Substitutions in a nanobody against the assembly factor SdhE

Only one aromatic side chain, a tyrosine, appears among the residues that line the site considered here on SdhE, the FAD assembly factor of *Rhodosalinus sediminis*. Around it lie small alanines, a few acidic side chains and a polar loop near the end of the chain. SdhE proteins help attach FAD to succinate dehydrogenase. The binder is a nanobody, a single antibody domain that contacts its target mainly through three loops, CDR1, CDR2 and CDR3.

Target sequence: MRSMRRGTKEMDVILMRYFEAEGASLDAAALDQYEALLEEGDTDLYAWISGQTPPPERHAEAVAAIQALLPSTE

Starting nanobody: QVQLVESGGGSAQPGGSLRLSCAVSGSTSNIHYMGWFRQAPGKQRELVARIRTYNGRTNYADSVKGRFTISRDNGWNTVYLQSNSLKPEDSAVYYCNVRKLIPGELRTYDYWGQGTQVTVSS

The tyrosine is Y46. Residues are numbered sequentially along each chain, not by an antibody scheme. All structures and binding outcomes below are computed; no design here has been made or measured in the laboratory. The starting design has no reliably modelled placement on the target, so its own contacts cannot be described.

1. The first variant carries Y33L in CDR1 of the binder. What Y33 touches beforehand is unknown, for want of a dependable starting model. All told, the Y33L variant is predicted to bind the target more strongly, and it becomes the best design so far. L33 now rests against target A68. A plausible reason is that a compact, greasy side chain suits a small alanine better than a larger ring with a polar hydroxyl.

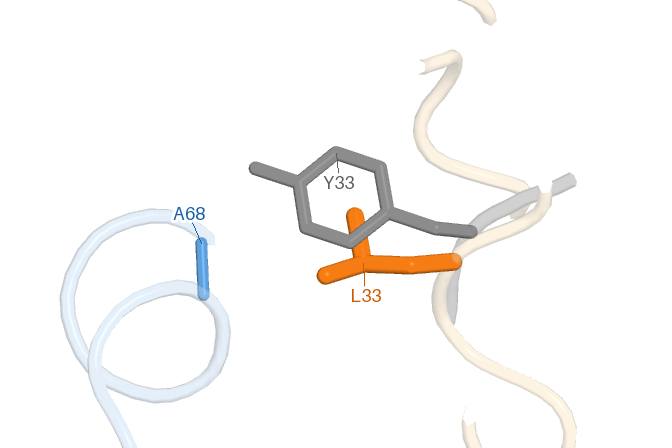
Close-up of Y33L with target residue A68; the old side chain is gray, the new one orange and the target blue. Each close-up shows one of several predicted models, with close polar atoms joined by dashes; the text goes by what most predictions agree on, which may be fewer bonds.

2. The next variant carries T58P in CDR2, where binder T58 makes no steady contact with the target. Under T58P, predicted binding is about the same, and the best design so far is kept. P58 makes no steady contact either. Nearby, Y54 gains a contact with target E61 while R57 loses its salt bridge to the same residue. These small shifts may offset each other.

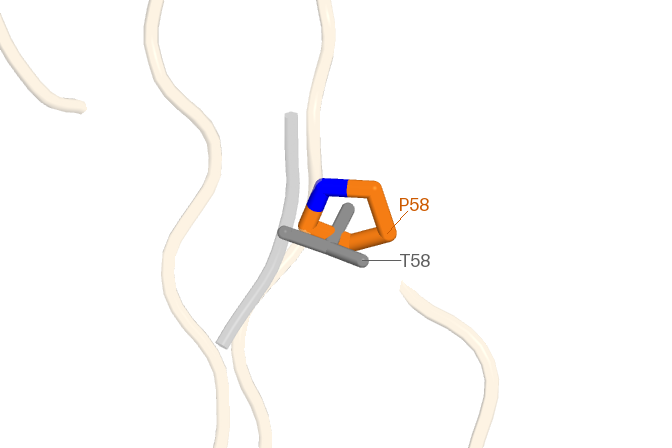
Close-up of T58P, with no target residue near enough to be drawn.

3. This variant carries Y54R, also in CDR2. Binder Y54 hydrogen-bonds to target E57 and lies against A60 and A64. The binding call for Y54R is a prediction of much weaker binding relative to the best design so far, which stays in place. The variant's pose is too uncertain to list new contacts. Arginine could in principle pair with the acidic residues nearby, so the likelier problem is the loss of an aromatic ring from the alanine surface.

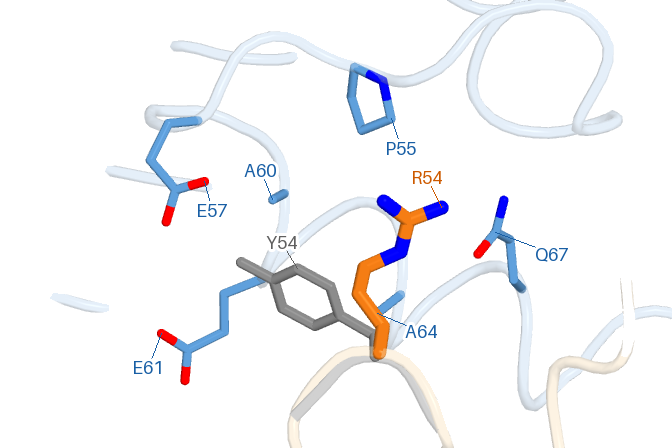
Close-up of Y54R, laid onto the earlier design's pose, with target residues P55, E57, A60, E61, A64 and Q67.

4. Four substitutions come together here: R52H+Y54H in CDR2 and L101I+E105Y in CDR3. In the best design so far, R52 lies against target A65, Y54 holds E57, A60 and A64 as before, L101 sits on Q67, and E105 only grazes Y46 and S50. Introduced together, the four produce a predicted loss in binding, and the set is not carried forward. No dependable pose shows what replaces the old contacts. The loss cannot be assigned to any one of the four.

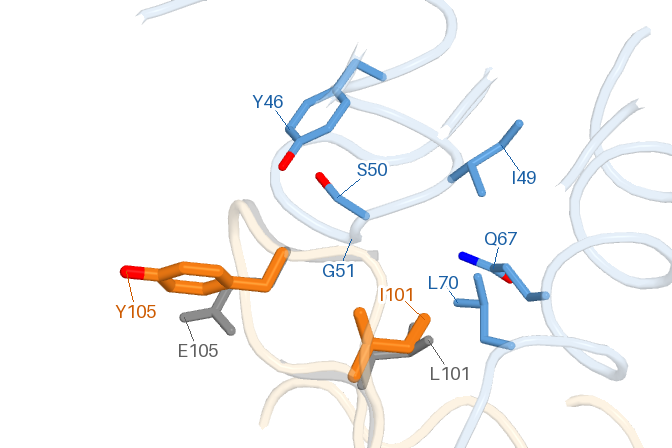
Close-up of L101I and E105Y with target residues Y46, I49, S50, G51, Q67 and L70.

5. Here H32V+Y54W+E105L+Y109H is examined, spanning all three loops. Beforehand, H32 rests on target Q67, Y54 contacts E57, A60 and A64, E105 makes slight contact with Y46 and S50, and Y109 does the same with T73 and E74. Binding is predicted to be enhanced by the set, which becomes the best design so far. V32 moves to A68, W54 covers E61, A64, A65 and A68, L105 still only grazes S50, and H109 hydrogen-bonds to T73 and lies against E74. Elsewhere, R99 and T108 gain hydrogen bonds to the backbones of A68 and L70, and G104 pairs backbone to backbone with S50. The contacts of R52 with A65 and R57 with E61 are lost, as is a G104 backbone bond to Y46. Replacing the acidic E105 with a greasy leucine may help, but the set does not separate its members.

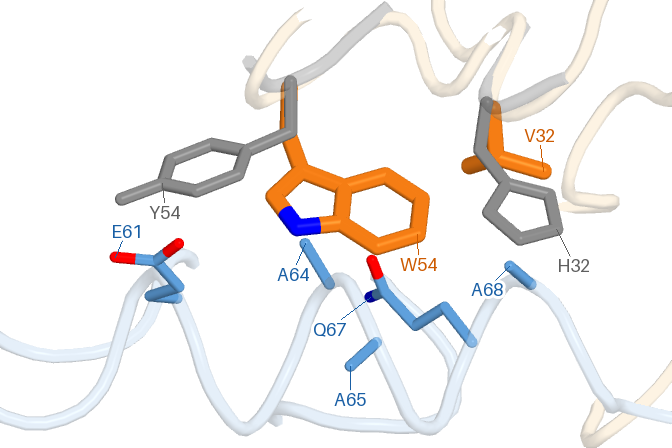
Close-up of Y54W and H32V, with the old binder laid onto the new pose, and target residues E61, A64, A65, Q67 and A68.

6. This variant carries W54Y, returning CDR2 position 54 to tyrosine in the new background. W54 lies across target E61, A64, A65 and A68. W54Y is probably a better binder, according to the prediction, and it becomes the best design so far. Y54 keeps E61, A64 and A65 but leaves A68, which R52 now covers. R57 gains a salt bridge with E22, and the G104 backbone bonds to Y46 again. Against this, L33 and R99 lose their contacts with A68, and D110 loses a backbone bond to S72. The smaller ring may simply fit better, though the mixed exchange does not settle it.

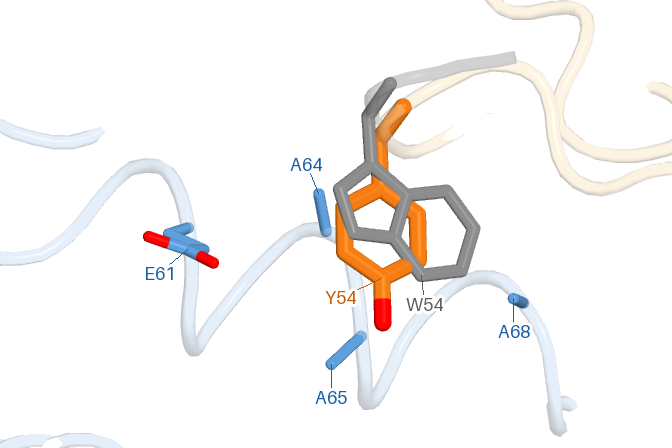
Close-up of W54Y with target residues E61, A64, A65 and A68.

7. Four CDR3 substitutions are combined: R99S+L101F+L106W+T108V. R99 makes light contact with target L70 and S72, and L101 sits on Q67. L106 fills a pocket formed by E10, M11, I14, Y46, I49 and S50. T108 bonds through its backbone to P71 and T73, and through its side chain to the backbones of P71 and S72. All told, this variant is predicted to bind the target far more weakly, and the best design so far stands. Its pose is not dependable enough to show new contacts. Larger rings at 101 and 106 may be too bulky, and valine at 108 cannot hydrogen-bond through its side chain, but the individual effects are not separated.

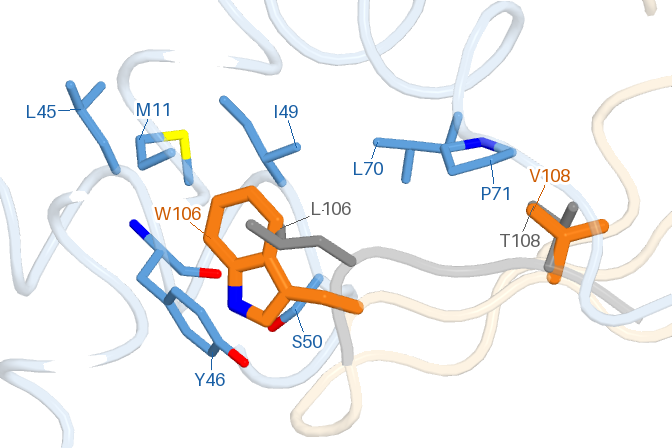
Close-up of L106W and T108V, laid onto the earlier design's pose, with target residues M11, L45, Y46, I49, S50, L70 and P71.

8. The variant examined next carries H109Y in CDR3, where H109 hydrogen-bonds to target T73. Under H109Y, predicted binding is essentially unaffected, and H109 is retained. Y109 loses the hydrogen bond and only skims S72 and T73. That bond therefore appears to contribute little overall.

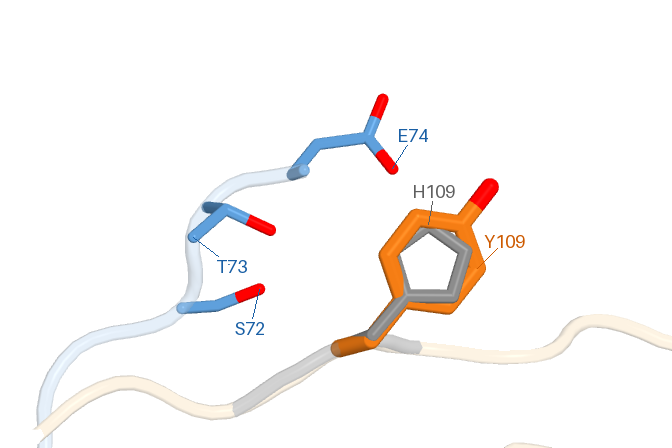
Close-up of H109Y with target residues S72, T73 and E74.

9. This variant carries L106V in CDR3. L106 reaches target E10, M11, I14, Y46, I49 and S50. The binding call for L106V is predicted weakening relative to the best design so far, which is kept. V106 still meets E10, I14, Y46 and S50 but no longer M11 or I49, and R52 loses A68. The shorter side chain probably fills the pocket less well.

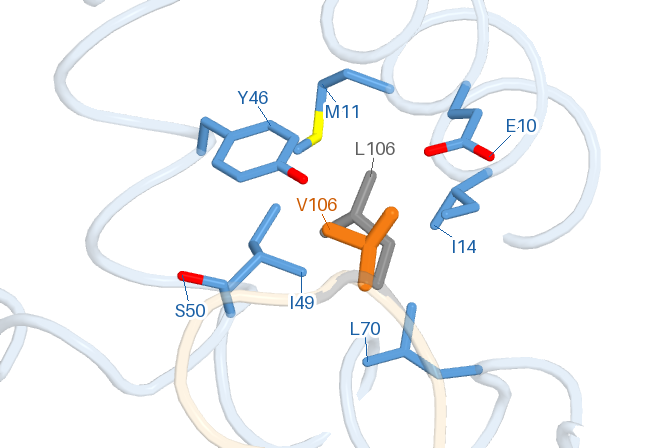
Close-up of L106V with target residues E10, M11, I14, Y46, I49, S50 and L70.

10. Here the substitution is L101I, again in CDR3, where L101 sits against target Q67. Introduced into the best design so far, L101I produces a predicted loss in binding and is not carried forward. I101 still contacts Q67, while R52 loses A68. Isoleucine is as greasy as leucine but differently branched, so shape may matter; the contacts alone explain little.

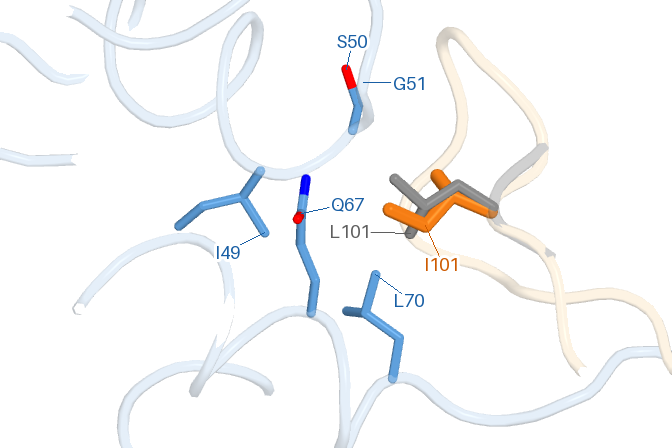
Close-up of L101I with target residues I49, S50, G51, Q67 and L70.

11. Here R99Q+L101T+P103H+T108V is examined. R99 lightly touches target L70 and S72, L101 meets Q67, P103 brushes S50, G51 and Q52, and T108 holds P71, S72 and T73 through its hydrogen bonds. Binding is predicted to be greatly diminished by the set, and the best design so far is unchanged. No trustworthy pose shows the replacements' contacts. Several of the changes could disturb the loop, including the loss of the threonine hydroxyl, and the set does not tell them apart.

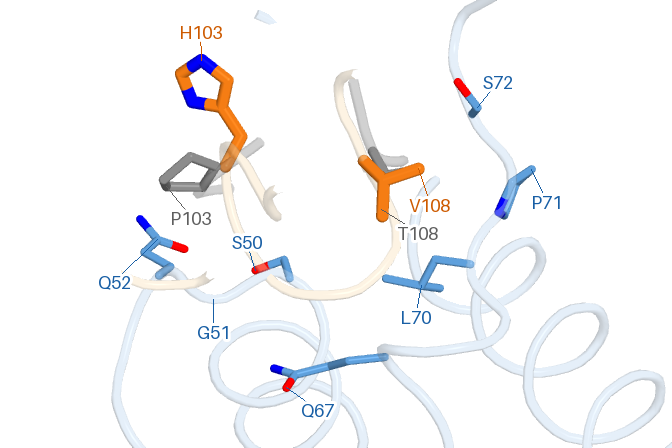
Close-up of T108V and P103H, laid onto the earlier design's pose, with target residues S50, G51, Q52, Q67, L70, P71 and S72.

12. This variant carries P103G alone. P103 makes only light contact with target S50, G51 and Q52. P103G is probably a much worse binder, by the same kind of prediction, and P103 stays. The new pose is too uncertain to read. Glycine has no side chain to occupy the space, but such slight contacts do not by themselves explain so large a loss.

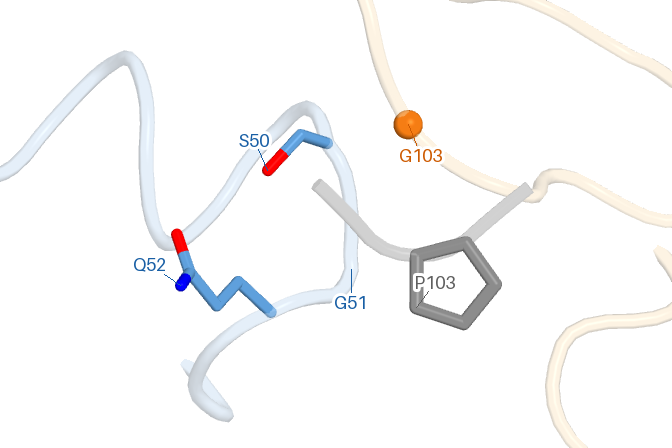
Close-up of P103G, laid onto the earlier design's pose, with target residues S50, G51 and Q52.

13. The CDR2 substitution R57W comes next. R57 forms a salt bridge with target E22. All told, the R57W variant is predicted to bind about as well as before, and R57 is kept. W57 makes no steady contact with the target. The salt bridge seems to add little, perhaps because it lies away from the main contacts.

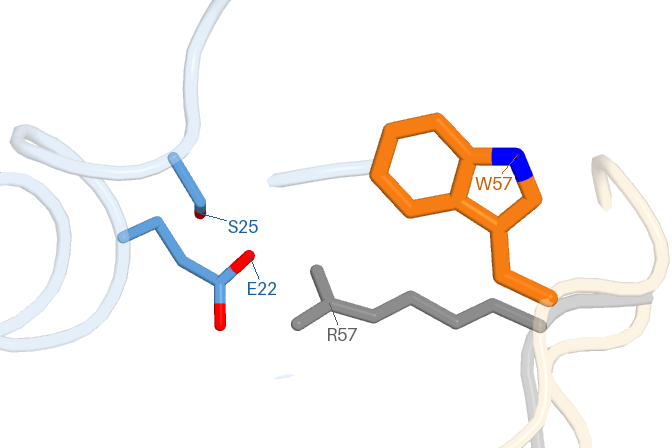
Close-up of R57W with target residues E22 and S25.

14. This variant carries T108Y as a single change in CDR3. T108 bonds through its backbone to target P71 and T73, and through its side chain to the backbones of P71 and S72. Under T108Y, predicted binding is far worse, and T108 is retained. No new contacts can be read with confidence. Tyrosine keeps a hydroxyl but is much larger, so size is the likely obstacle.

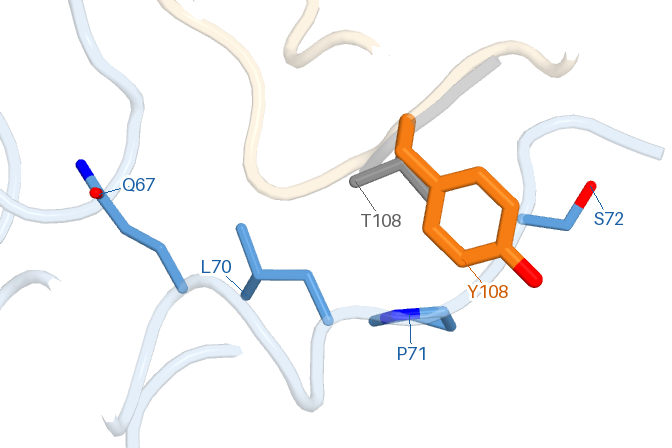
Close-up of T108Y with target residues Q67, L70, P71 and S72.

15. The substitution here is D110P, at the far end of CDR3. D110 hydrogen-bonds to target S72. The binding call for D110P is a predicted improvement relative to the best design so far, and it takes that place. P110 now lies against E74, while T108 loses its side-chain bond to the S72 backbone. Removing a negative charge close to the acidic E74 is a likely reason.

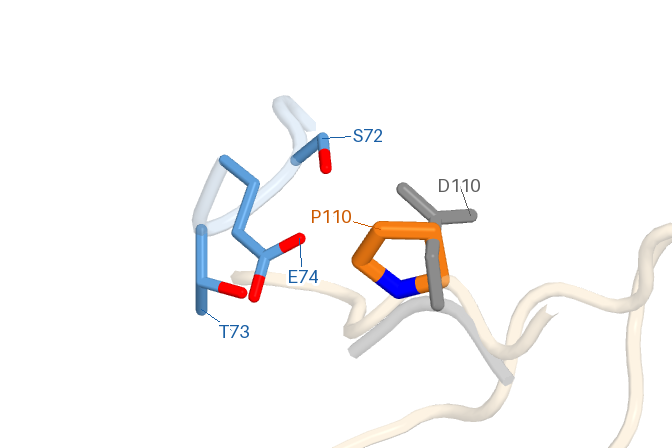
Close-up of D110P with target residues S72, T73 and E74.

16. Position 101 is changed again, this time by L101S. L101 rests against target Q67. Introduced into the best design so far, L101S produces a large predicted loss in binding, and L101 remains. S101 makes only slight contact with S50, G51 and Q67. Serine is probably too small and too polar to replace leucine here.

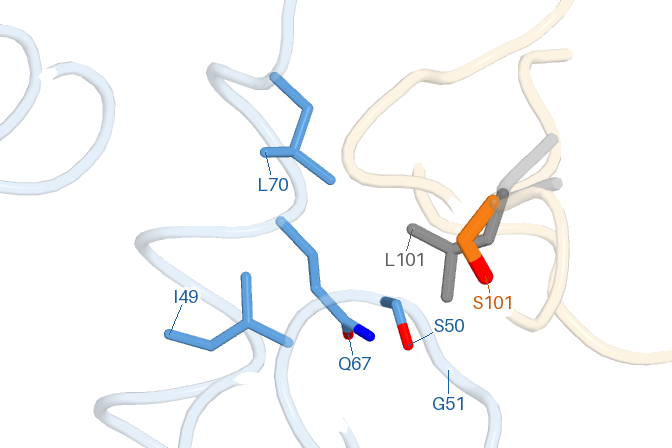
Close-up of L101S with target residues I49, S50, G51, Q67 and L70.

17. Here R99F+L101V+G104N+L105F is examined, all in CDR3. R99 hydrogen-bonds to the backbone of target L70 and lies on S72, L101 meets Q67, the G104 backbone bonds to Y46 and S50, and L105 lightly touches those same two residues. Binding is predicted to be strongly diminished by the set, which is not adopted. The pose is too uncertain to show new contacts. Added bulk at 104 and 105 may crowd the interface, but no single change can be blamed.

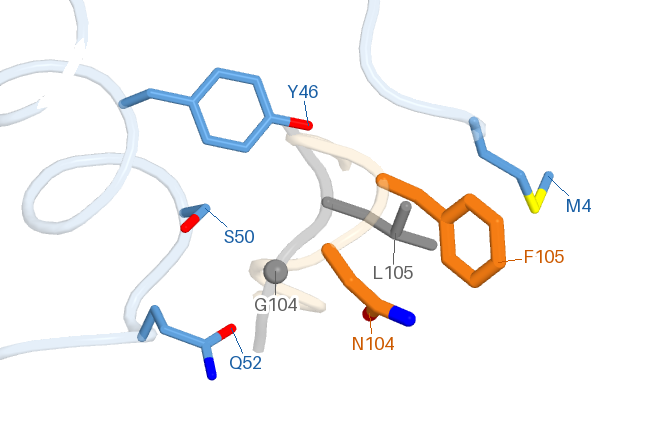
Close-up of G104N and L105F, laid onto the earlier design's pose, with target residues M4, Y46, S50 and Q52.

The best design overall is the D110P variant from paragraph 15. It differs from the start by H32V, Y33L, E105L, Y109H and D110P, and it is predicted to bind far better than the start, with a confidently modelled interface.

Final nanobody: QVQLVESGGGSAQPGGSLRLSCAVSGSTSNIVLMGWFRQAPGKQRELVARIRTYNGRTNYADSVKGRFTISRDNGWNTVYLQSNSLKPEDSAVYYCNVRKLIPGLLRTHPYWGQGTQVTVSS

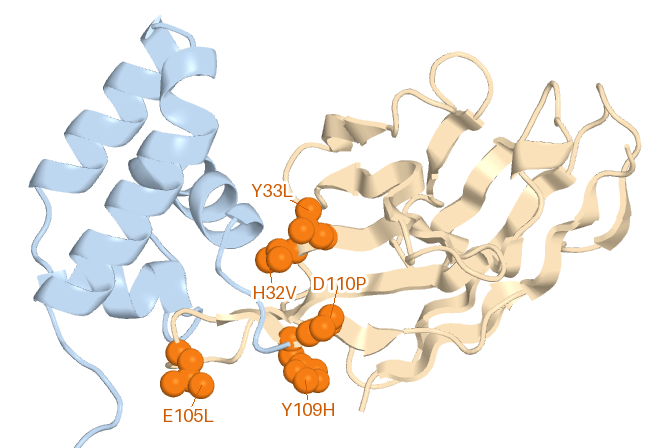
The whole final complex, with the target in pale blue, the binder in pale orange and the side chains that differ from the start as orange spheres.

The predictions favor a binder whose CDR3 carries most of the interface. Position 106 needs a leucine that fills the pocket around M11, I14, Y46 and I49; valine is predicted to be weaker, and tryptophan appears only in a failed set. Position 101 also favors leucine, since isoleucine costs binding and serine costs much more. Position 108 favors threonine, whose backbone bonds to P71 and T73; tyrosine is strongly disfavored, and valine occurs only in sets that fail. P103 is worth keeping although its contacts are slight. Keeping R99 and G104 is prudent, but they are changed only alongside other residues.

In the other loops, the alanine surface favors a small greasy side chain at 33 and a tyrosine at 54, with tryptophan second and arginine a poor choice. Near E74, proline at 110 is preferred to an acidic residue. Positions 57, 58 and 109 tolerate the single changes tried, so they offer room for other aims. The gains that arrive with V32 and L105 remain unassigned. Above all, the predictions advise against polar or poorly fitting replacements at 101, bulk at 108, and several simultaneous changes in CDR3.